# A minibinder against a Rieske domain-containing protein

The target is a Rieske domain-containing protein from Flavobacteriia.

Target sequence: MRKAFIISVLFIALSCASDDDARNNPFLVNLAFQVELNTNLPQYGALNFPGNFVVVNSGGLRGFVIYHPGNSQYFAYELSDPNHSPNECSKMTVSGITASCPCTDDNNEYSIFNGQPTQGGGQYGLKAYRVERSGNIIRVFN

Starting binder sequence: DVEALERRLMELHQEYVRLQRRLRRAERRGASPEVIRRLRRQMRIVEKLHEIVKTELREAMAQ

Co-folded model of the target and the binder:
């Protein structure tokens, strides 16, 4: 009997980012915050449907994107480009599954599926925030 | 059905992540431009399928 399925499950478990990695980013400070998202409201209702995201322009350093991949899971990522000292162009925009830095002197892009770079050569992934859901309220915090 | 579509959506999410890891390894090893382009094309295909399944799931949940 081959154990290939056990190896695949182990890799999935090891892919979770740790808070220690997020703390080592030299460009972005850690700021404590908490934001509550009421999913009964029109602006947050998309989070009740798997595969959707919402951009929230408050909380964190410059807002965050929150993504619902399915299975009652949520990922939240800071919109400040993690490979940029903050400036007037380095707040990312989200389209499809990609967060992109608008700065013309780089082409940094990241997947919101796991916060990792897909273009631009930067070494840091997106700064992740904690997410907990209770009933219709999603709490995003650091 | 809704459960099958959500499973399919999560499978496509995981396949994208696996391809992204392969792309990062290929870049670190200095793989040829042809290998890099093939991996990026496969990622775009998986992304498109994910969008299709997301739309189908949204429609199925509205029934």
């Amino acid at each position: 009997m081959r154990k290939a399925f056990i190896i695949s499950v182990l890799f999935i478990a090891l892919s979770c980012a740790s808070d220690d990695d997020a703390r080592n980013n030299p460009f972005l400070v850690n700021l404590a915050f908490q934001v509550e998202l009421n999913t009964n409201l029109p602006q947050y209702g998309a989070l009740n449907f798997p595969g959707n995201f919402v951009v929230v322009n408050s909380g964190g350093l410059r807002g965050f994107v929150i993504y619902h991949p399915g299975n009652s899971q949520y990922f939240a990522y800071e919109l400040s480009d993690p490979n940029h000292s903050p400036n007037e162009c380095s707040k990312m925009t989200v389209s499809g599954i990609t967060a992109s830095c608008p700065c013309t002197d780089d082409n940094n892009e990241y997947s919101i599926f796991n916060g990792q770079p897909t273009q631009g050569g930067g070494q840091y992934g997106l700064k992740a925030y904690r997410v907990e859901r209770s009933g219709n309220i999603i709490r995003v915090f650091n | 059905d809704v459960e099958a579509l959500e499973r399919r959506l999560m499978e496509l999410h995981q396949e994208y992540v696996r391809l992204q890891r392969r792309l990062r390894r290929a870049e670190r090893r200095g793989a040829s431009p042809e290998v890099i382009r093939r991996l990026r094309r496969q990622m775009r295909i998986v992304e498109k399928l994910h969008e299709i399944v997301k739309t189908e799931l949204r429609e199925a949940m509205a029934q």

All structures and binding outcomes here come from prediction, and none from measurement.

## Helix 2 beside target P50 and G51

The mutation K54H seems to hurt predicted binding. In the starting design, K54 on the binder's helix 2 lies against target G51 and hydrogen-bonds to its backbone. Histidine is shorter and stiffer, so it may not reach as lysine does, but the variant cannot be placed reliably enough to check. The starting design remains the running best.

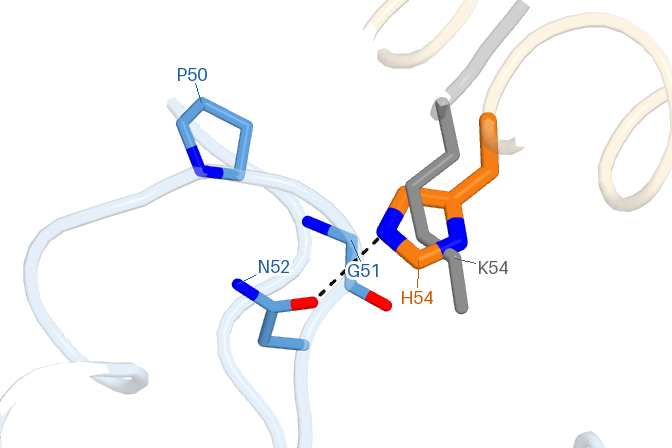
K54H near target P50, G51 and N52, with the old side chain in gray, the new one in orange and target residues in blue. The close-ups each come from a single predicted structure, whose polar contacts are dashed; only those that persist from model to model count as bonds in the text.

With the running best as the baseline, L57N lowers predicted affinity. L57, about a turn further along helix 2, rests on target P50. A proline ring offers a nonpolar surface, which probably suits leucine better than a polar amide. Again the modelled placement is too uncertain to show new contacts, and leucine stays.

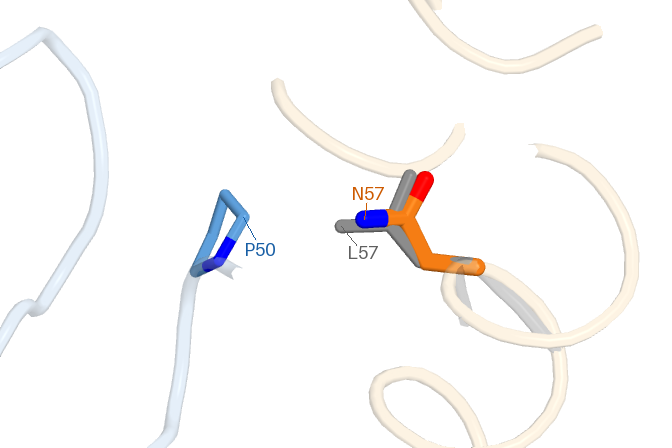
L57N beside target P50, with the variant superimposed on the earlier design's pose.

## Helix 1 across the target surface

Next comes Q20V, and modelled binding is greatly enhanced by it. Q20 on helix 1 hydrogen-bonds to target N114 and the backbone of Q116 and P117, and touches T118. Valine keeps only the T118 contact, while binder R24 now meets target P117 and bonds to the backbone of G122. A compact nonpolar group may let this stretch of helix settle better, and a polar group's hydrogen bonds do not always repay the cost of shedding water. This variant becomes the running best.

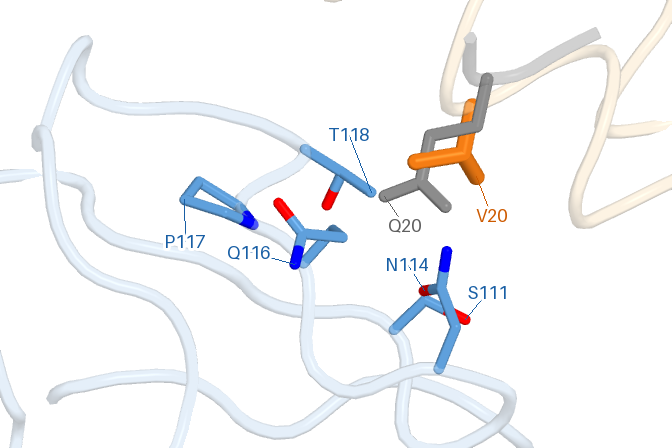
Q20V among target S111, N114, Q116, P117 and T118.

Swapping in L9I is expected to make a much weaker binder. Both side chains touch target P50 from helix 1, but the surroundings suffer: binder E6 loses its bond to the target N71 backbone, and binder R58 and M61 leave target F49 and P50, respectively. Isoleucine branches closer to the backbone, and that shape may disturb how both helices sit around the proline. L9 is retained.

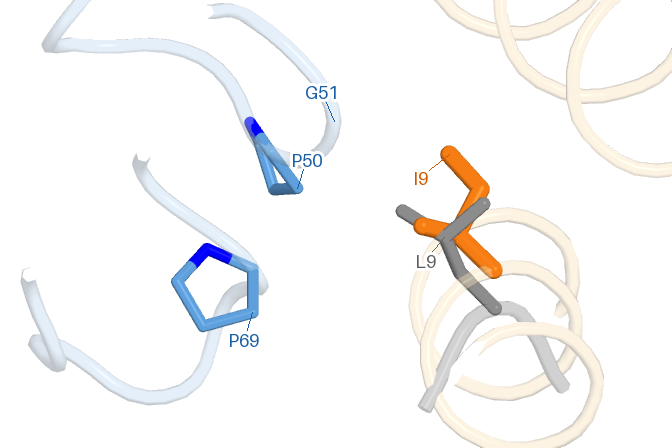
L9I beside target P50, G51 and P69.

In the calculations, R24I leaves binding about unchanged. Isoleucine trades arginine's contacts with target P117 and G122 for one with Q116. Farther along helix 1, M10 gains a contact with target N71 while E6 loses its bond there. R24 stays, though its new contacts are evidently unlikely to be the whole reason for the gain from Q20V.

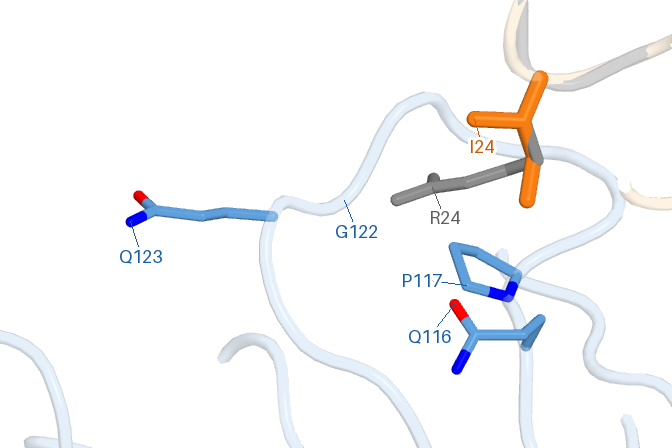
R24I near target Q116, P117, G122 and Q123.

Y16F appears to weaken predicted binding. Phenylalanine lies against target I97 and F113 from the middle of helix 1, just as tyrosine does. Only the hydroxyl is removed, and the contacts do not reveal why it matters. Y16 is kept.

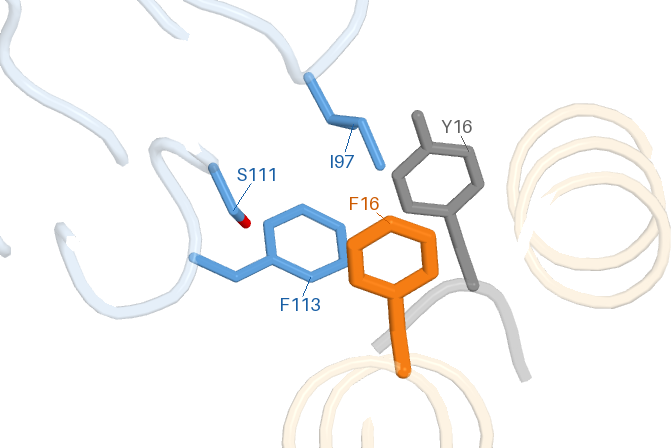
Y16F beside target I97, S111 and F113.

## The F49 and P50 patch and the face of helix 1

Relative to the running best, A62M raises predicted affinity. Alanine, near the end of helix 2, has no lasting contact with the target, whereas methionine reaches F49. Its flexible, nonpolar side chain plausibly covers more of that aromatic ring. Binder H13 also gains packing and a hydrogen bond with target Y67, although K54 loses its bond to target G51. The running best is now Q20V+A62M.

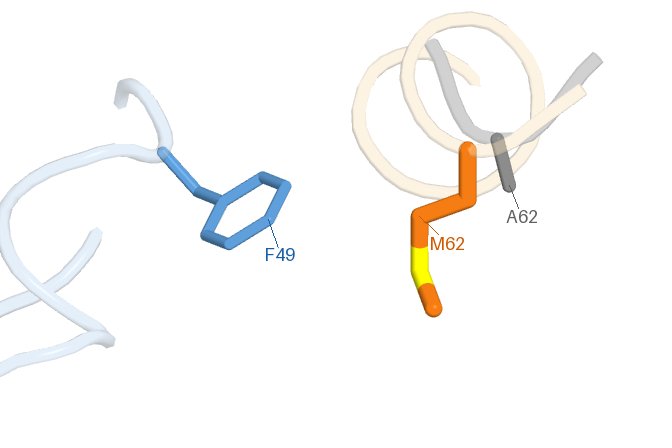
A62M beside target F49.

Now consider L9M: computed binding is sharply diminished by it. Methionine touches target G51 as well as P50, but the binder loses the contacts of H13 with Y67 and of M62 with F49. Since both a differently branched residue and a longer one fare badly, position 9 seems to need leucine's particular shape, and leucine remains.

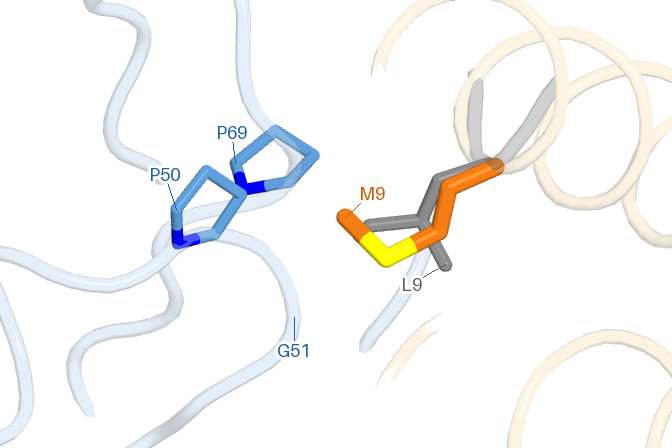
L9M near target P50, G51 and P69.

Introducing Y16L leaves a far weaker binder in the model. Leucine holds no consistent contact where tyrosine meets target I97 and F113, and the binder adopts a different pose. Taken with Y16F, this suggests that the aromatic ring helps anchor the binder and the hydroxyl adds something further. Tyrosine stays.

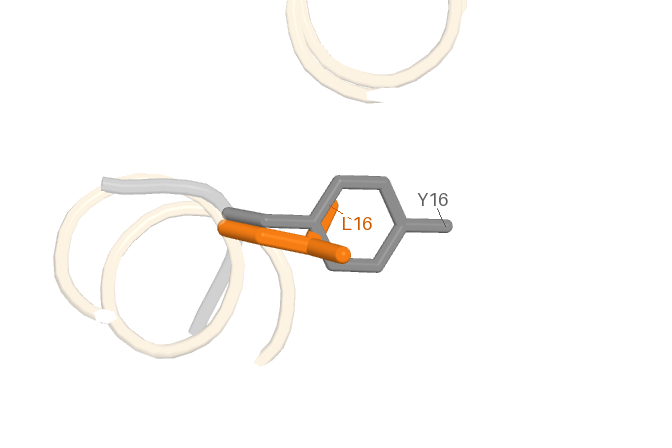
Y16L, with the old binder superimposed on the new pose and no target residue near enough to draw.

M10L is predicted to make little difference to binding. Leucine keeps methionine's contacts with target P69 and G70 and adds N71, while binder H13 loses its hydrogen bond to Y67. This loop seems to accept either nonpolar side chain, in contrast to the strict fit at neighboring binder position 9. The running best keeps M10.

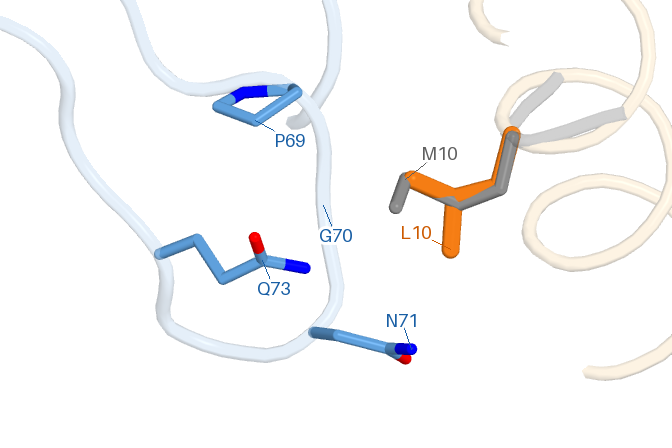
M10L beside target P69, G70, N71 and Q73.

## The edges of the interface

R40Y seems to hurt predicted binding badly. R40 reaches from helix 2 to hydrogen-bond with the backbone of target T118. Tyrosine finds no stable partner, and the binder's pose changes. Arginine's long, flexible hydrogen-bond donor may tether this edge in a way a rigid ring cannot, so R40 is retained.

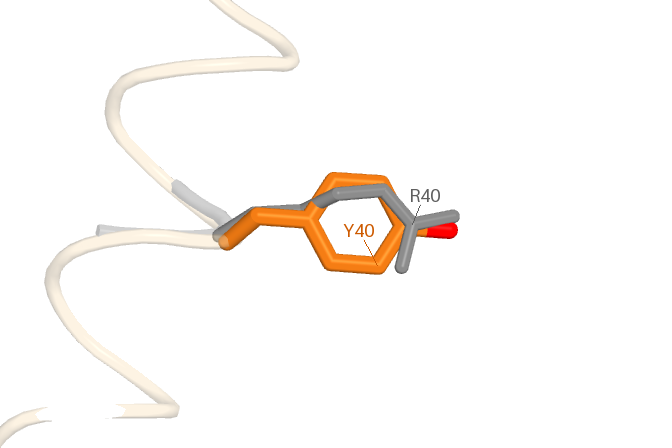
R40Y, with the old binder overlaid on the new pose and no target residue within drawing distance.

Against the running best, E6W greatly lowers expected affinity. E6, early in helix 1, touches target P50 and bonds to the N71 backbone. Tryptophan keeps P50, lies against G70 and bonds to that residue's backbone instead. Binder M43 gains a contact with target T118 and K54 regains its bond to G51, but M61 leaves P50 and M62 leaves F49. The bulky ring may displace the end of helix 2 from its nonpolar patch. The mutation is dropped.

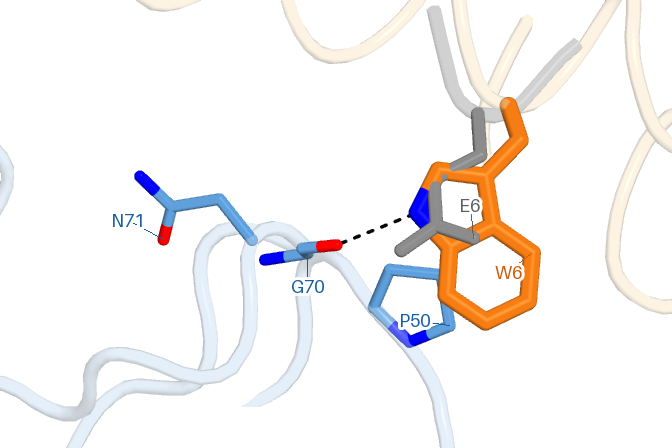
E6W beside target P50, G70 and N71.

## Around target Y67, T118 and N71

Turning to H13R, modelled binding is reduced by it. H13 on helix 1 sits against target Y67 and F113 and hydrogen-bonds to Y67. Arginine keeps the packing and adds P69, but bonds to the F113 backbone in place of Y67, while binder V17 loses touch with F113. A long, charged side chain may fit poorly between these rings. H13 stays in the running best.

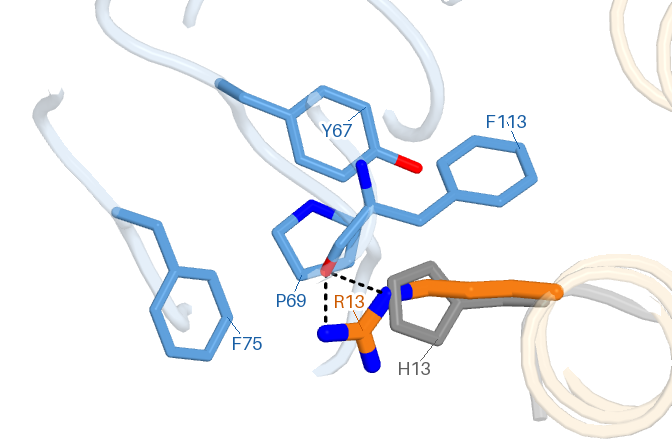
H13R among target Y67, P69, F75 and F113.

Substituting V20A gives what is expected to be a weaker binder. Alanine still touches target T118, but contacts shift along the binder. E6, M10 and H13 gain some, while Y16 leaves target F113, V17 leaves N114, and R40 loses its bond to T118. Smallness alone therefore seems insufficient at position 20, where valine may supply just enough bulk to seat the helix. V20 is kept.

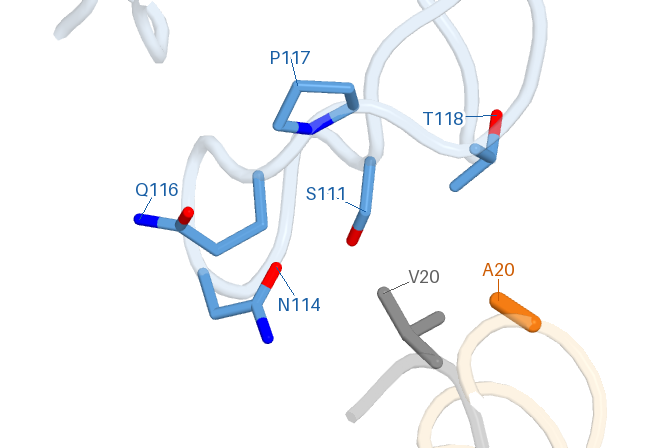
V20A among target S111, N114, Q116, P117 and T118.

For E6Q, the prediction is essentially unchanged binding. Glutamine maintains neither the contact with target P50 nor the bond to N71, while binder M10 picks up N71 and H13 picks up P69. Glutamate's charge and contacts thus look dispensable, which supports bulk as the trouble with tryptophan. E6 stays.

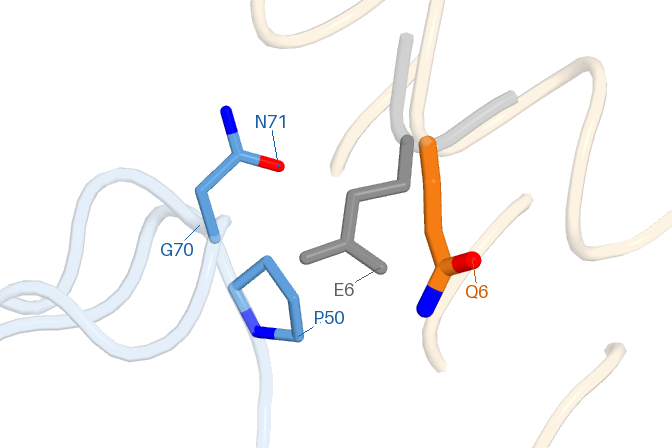
E6Q near target P50, G70 and N71.

H13Q appears to help predicted binding greatly. Glutamine preserves histidine's bond to target Y67 and its packing with Y67 and F113, and it also touches P69 and bonds to that residue's backbone. A neutral, flexible amide can both donate and accept hydrogen bonds, which may let it satisfy these partners as neither histidine nor arginine does. Elsewhere on the binder, M10 shifts from target P69 to N71, V20 gains Q116, R24 bonds to the G120 backbone, and V17 leaves F113 and N114. H13Q joins the running best.

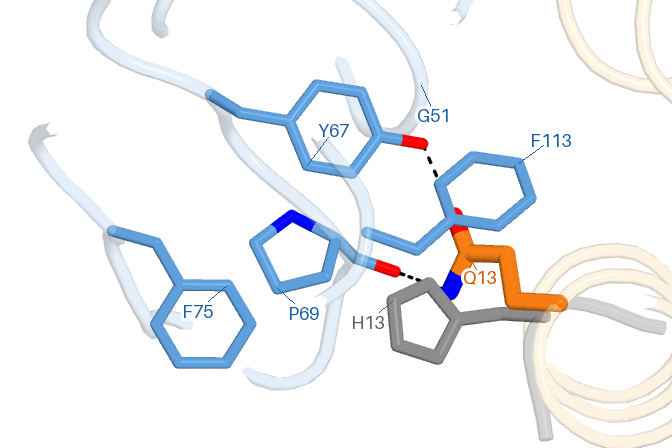
H13Q among target G51, Y67, P69, F75 and F113.

With that design as the baseline, E6Y lowers computed affinity. Tyrosine keeps glutamate's contacts, adds target G70 and makes a further hydrogen bond to N71. Despite this and some gains elsewhere, binder M10 loses G70 and N71, and Q13 no longer packs against Y67. As with tryptophan, an aromatic ring here seems to make its own contacts at the expense of others. E6 is retained.

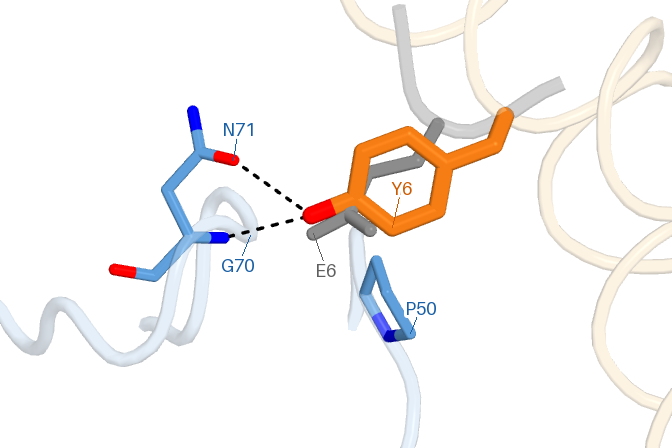
E6Y beside target P50, G70 and N71.

## What the target asks of a binder

The best design overall is Q20V+A62M+H13Q. It has a confidently modelled interface and is predicted to bind far better than the starting design.

Final binder sequence: DVEALERRLMELQQEYVRLVRRLRRAERRGASPEVIRRLRRQMRIVEKLHEIVKTELREAMMQ

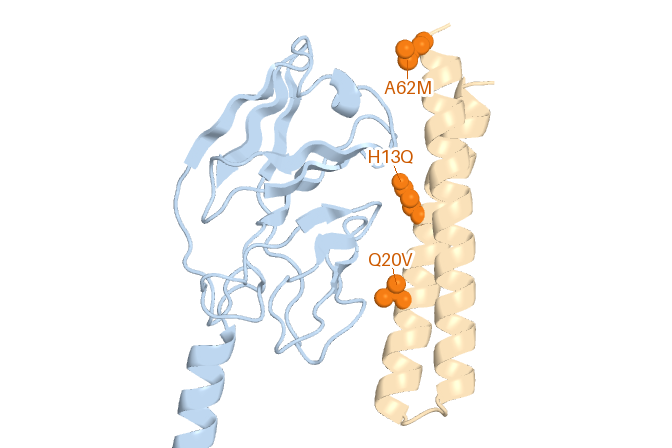
The whole final complex, with the target in pale blue, the binder in pale orange and side chains that differ from the start as orange spheres.

The predictions favor nonpolar cover for target F49 and P50, with leucine at binder positions 9 and 57 and methionine at 62, alongside the untested M61. In the center, they favor glutamine at 13, bonding to target Y67 and the P69 backbone, and tyrosine at 16 against target I97 and F113. Near target T118 they prefer the compact bulk of valine at 20. Long, basic side chains at binder positions 40 and 54 suit the backbone of target T118 and G51, though only one alternative is tested at each. Positions 10 and 24 tolerate leucine and isoleucine, respectively, and position 6 accepts glutamate or glutamine.

The predictions disfavor aromatic bulk at binder positions 6 and 40, reshaping L9, trimming Y16 or V20, arginine at 13, histidine at 54 and a polar amide at 57. Extra contacts at a mutated position are no guarantee of better predicted binding, so each side chain is best judged together with what happens across the rest of the interface.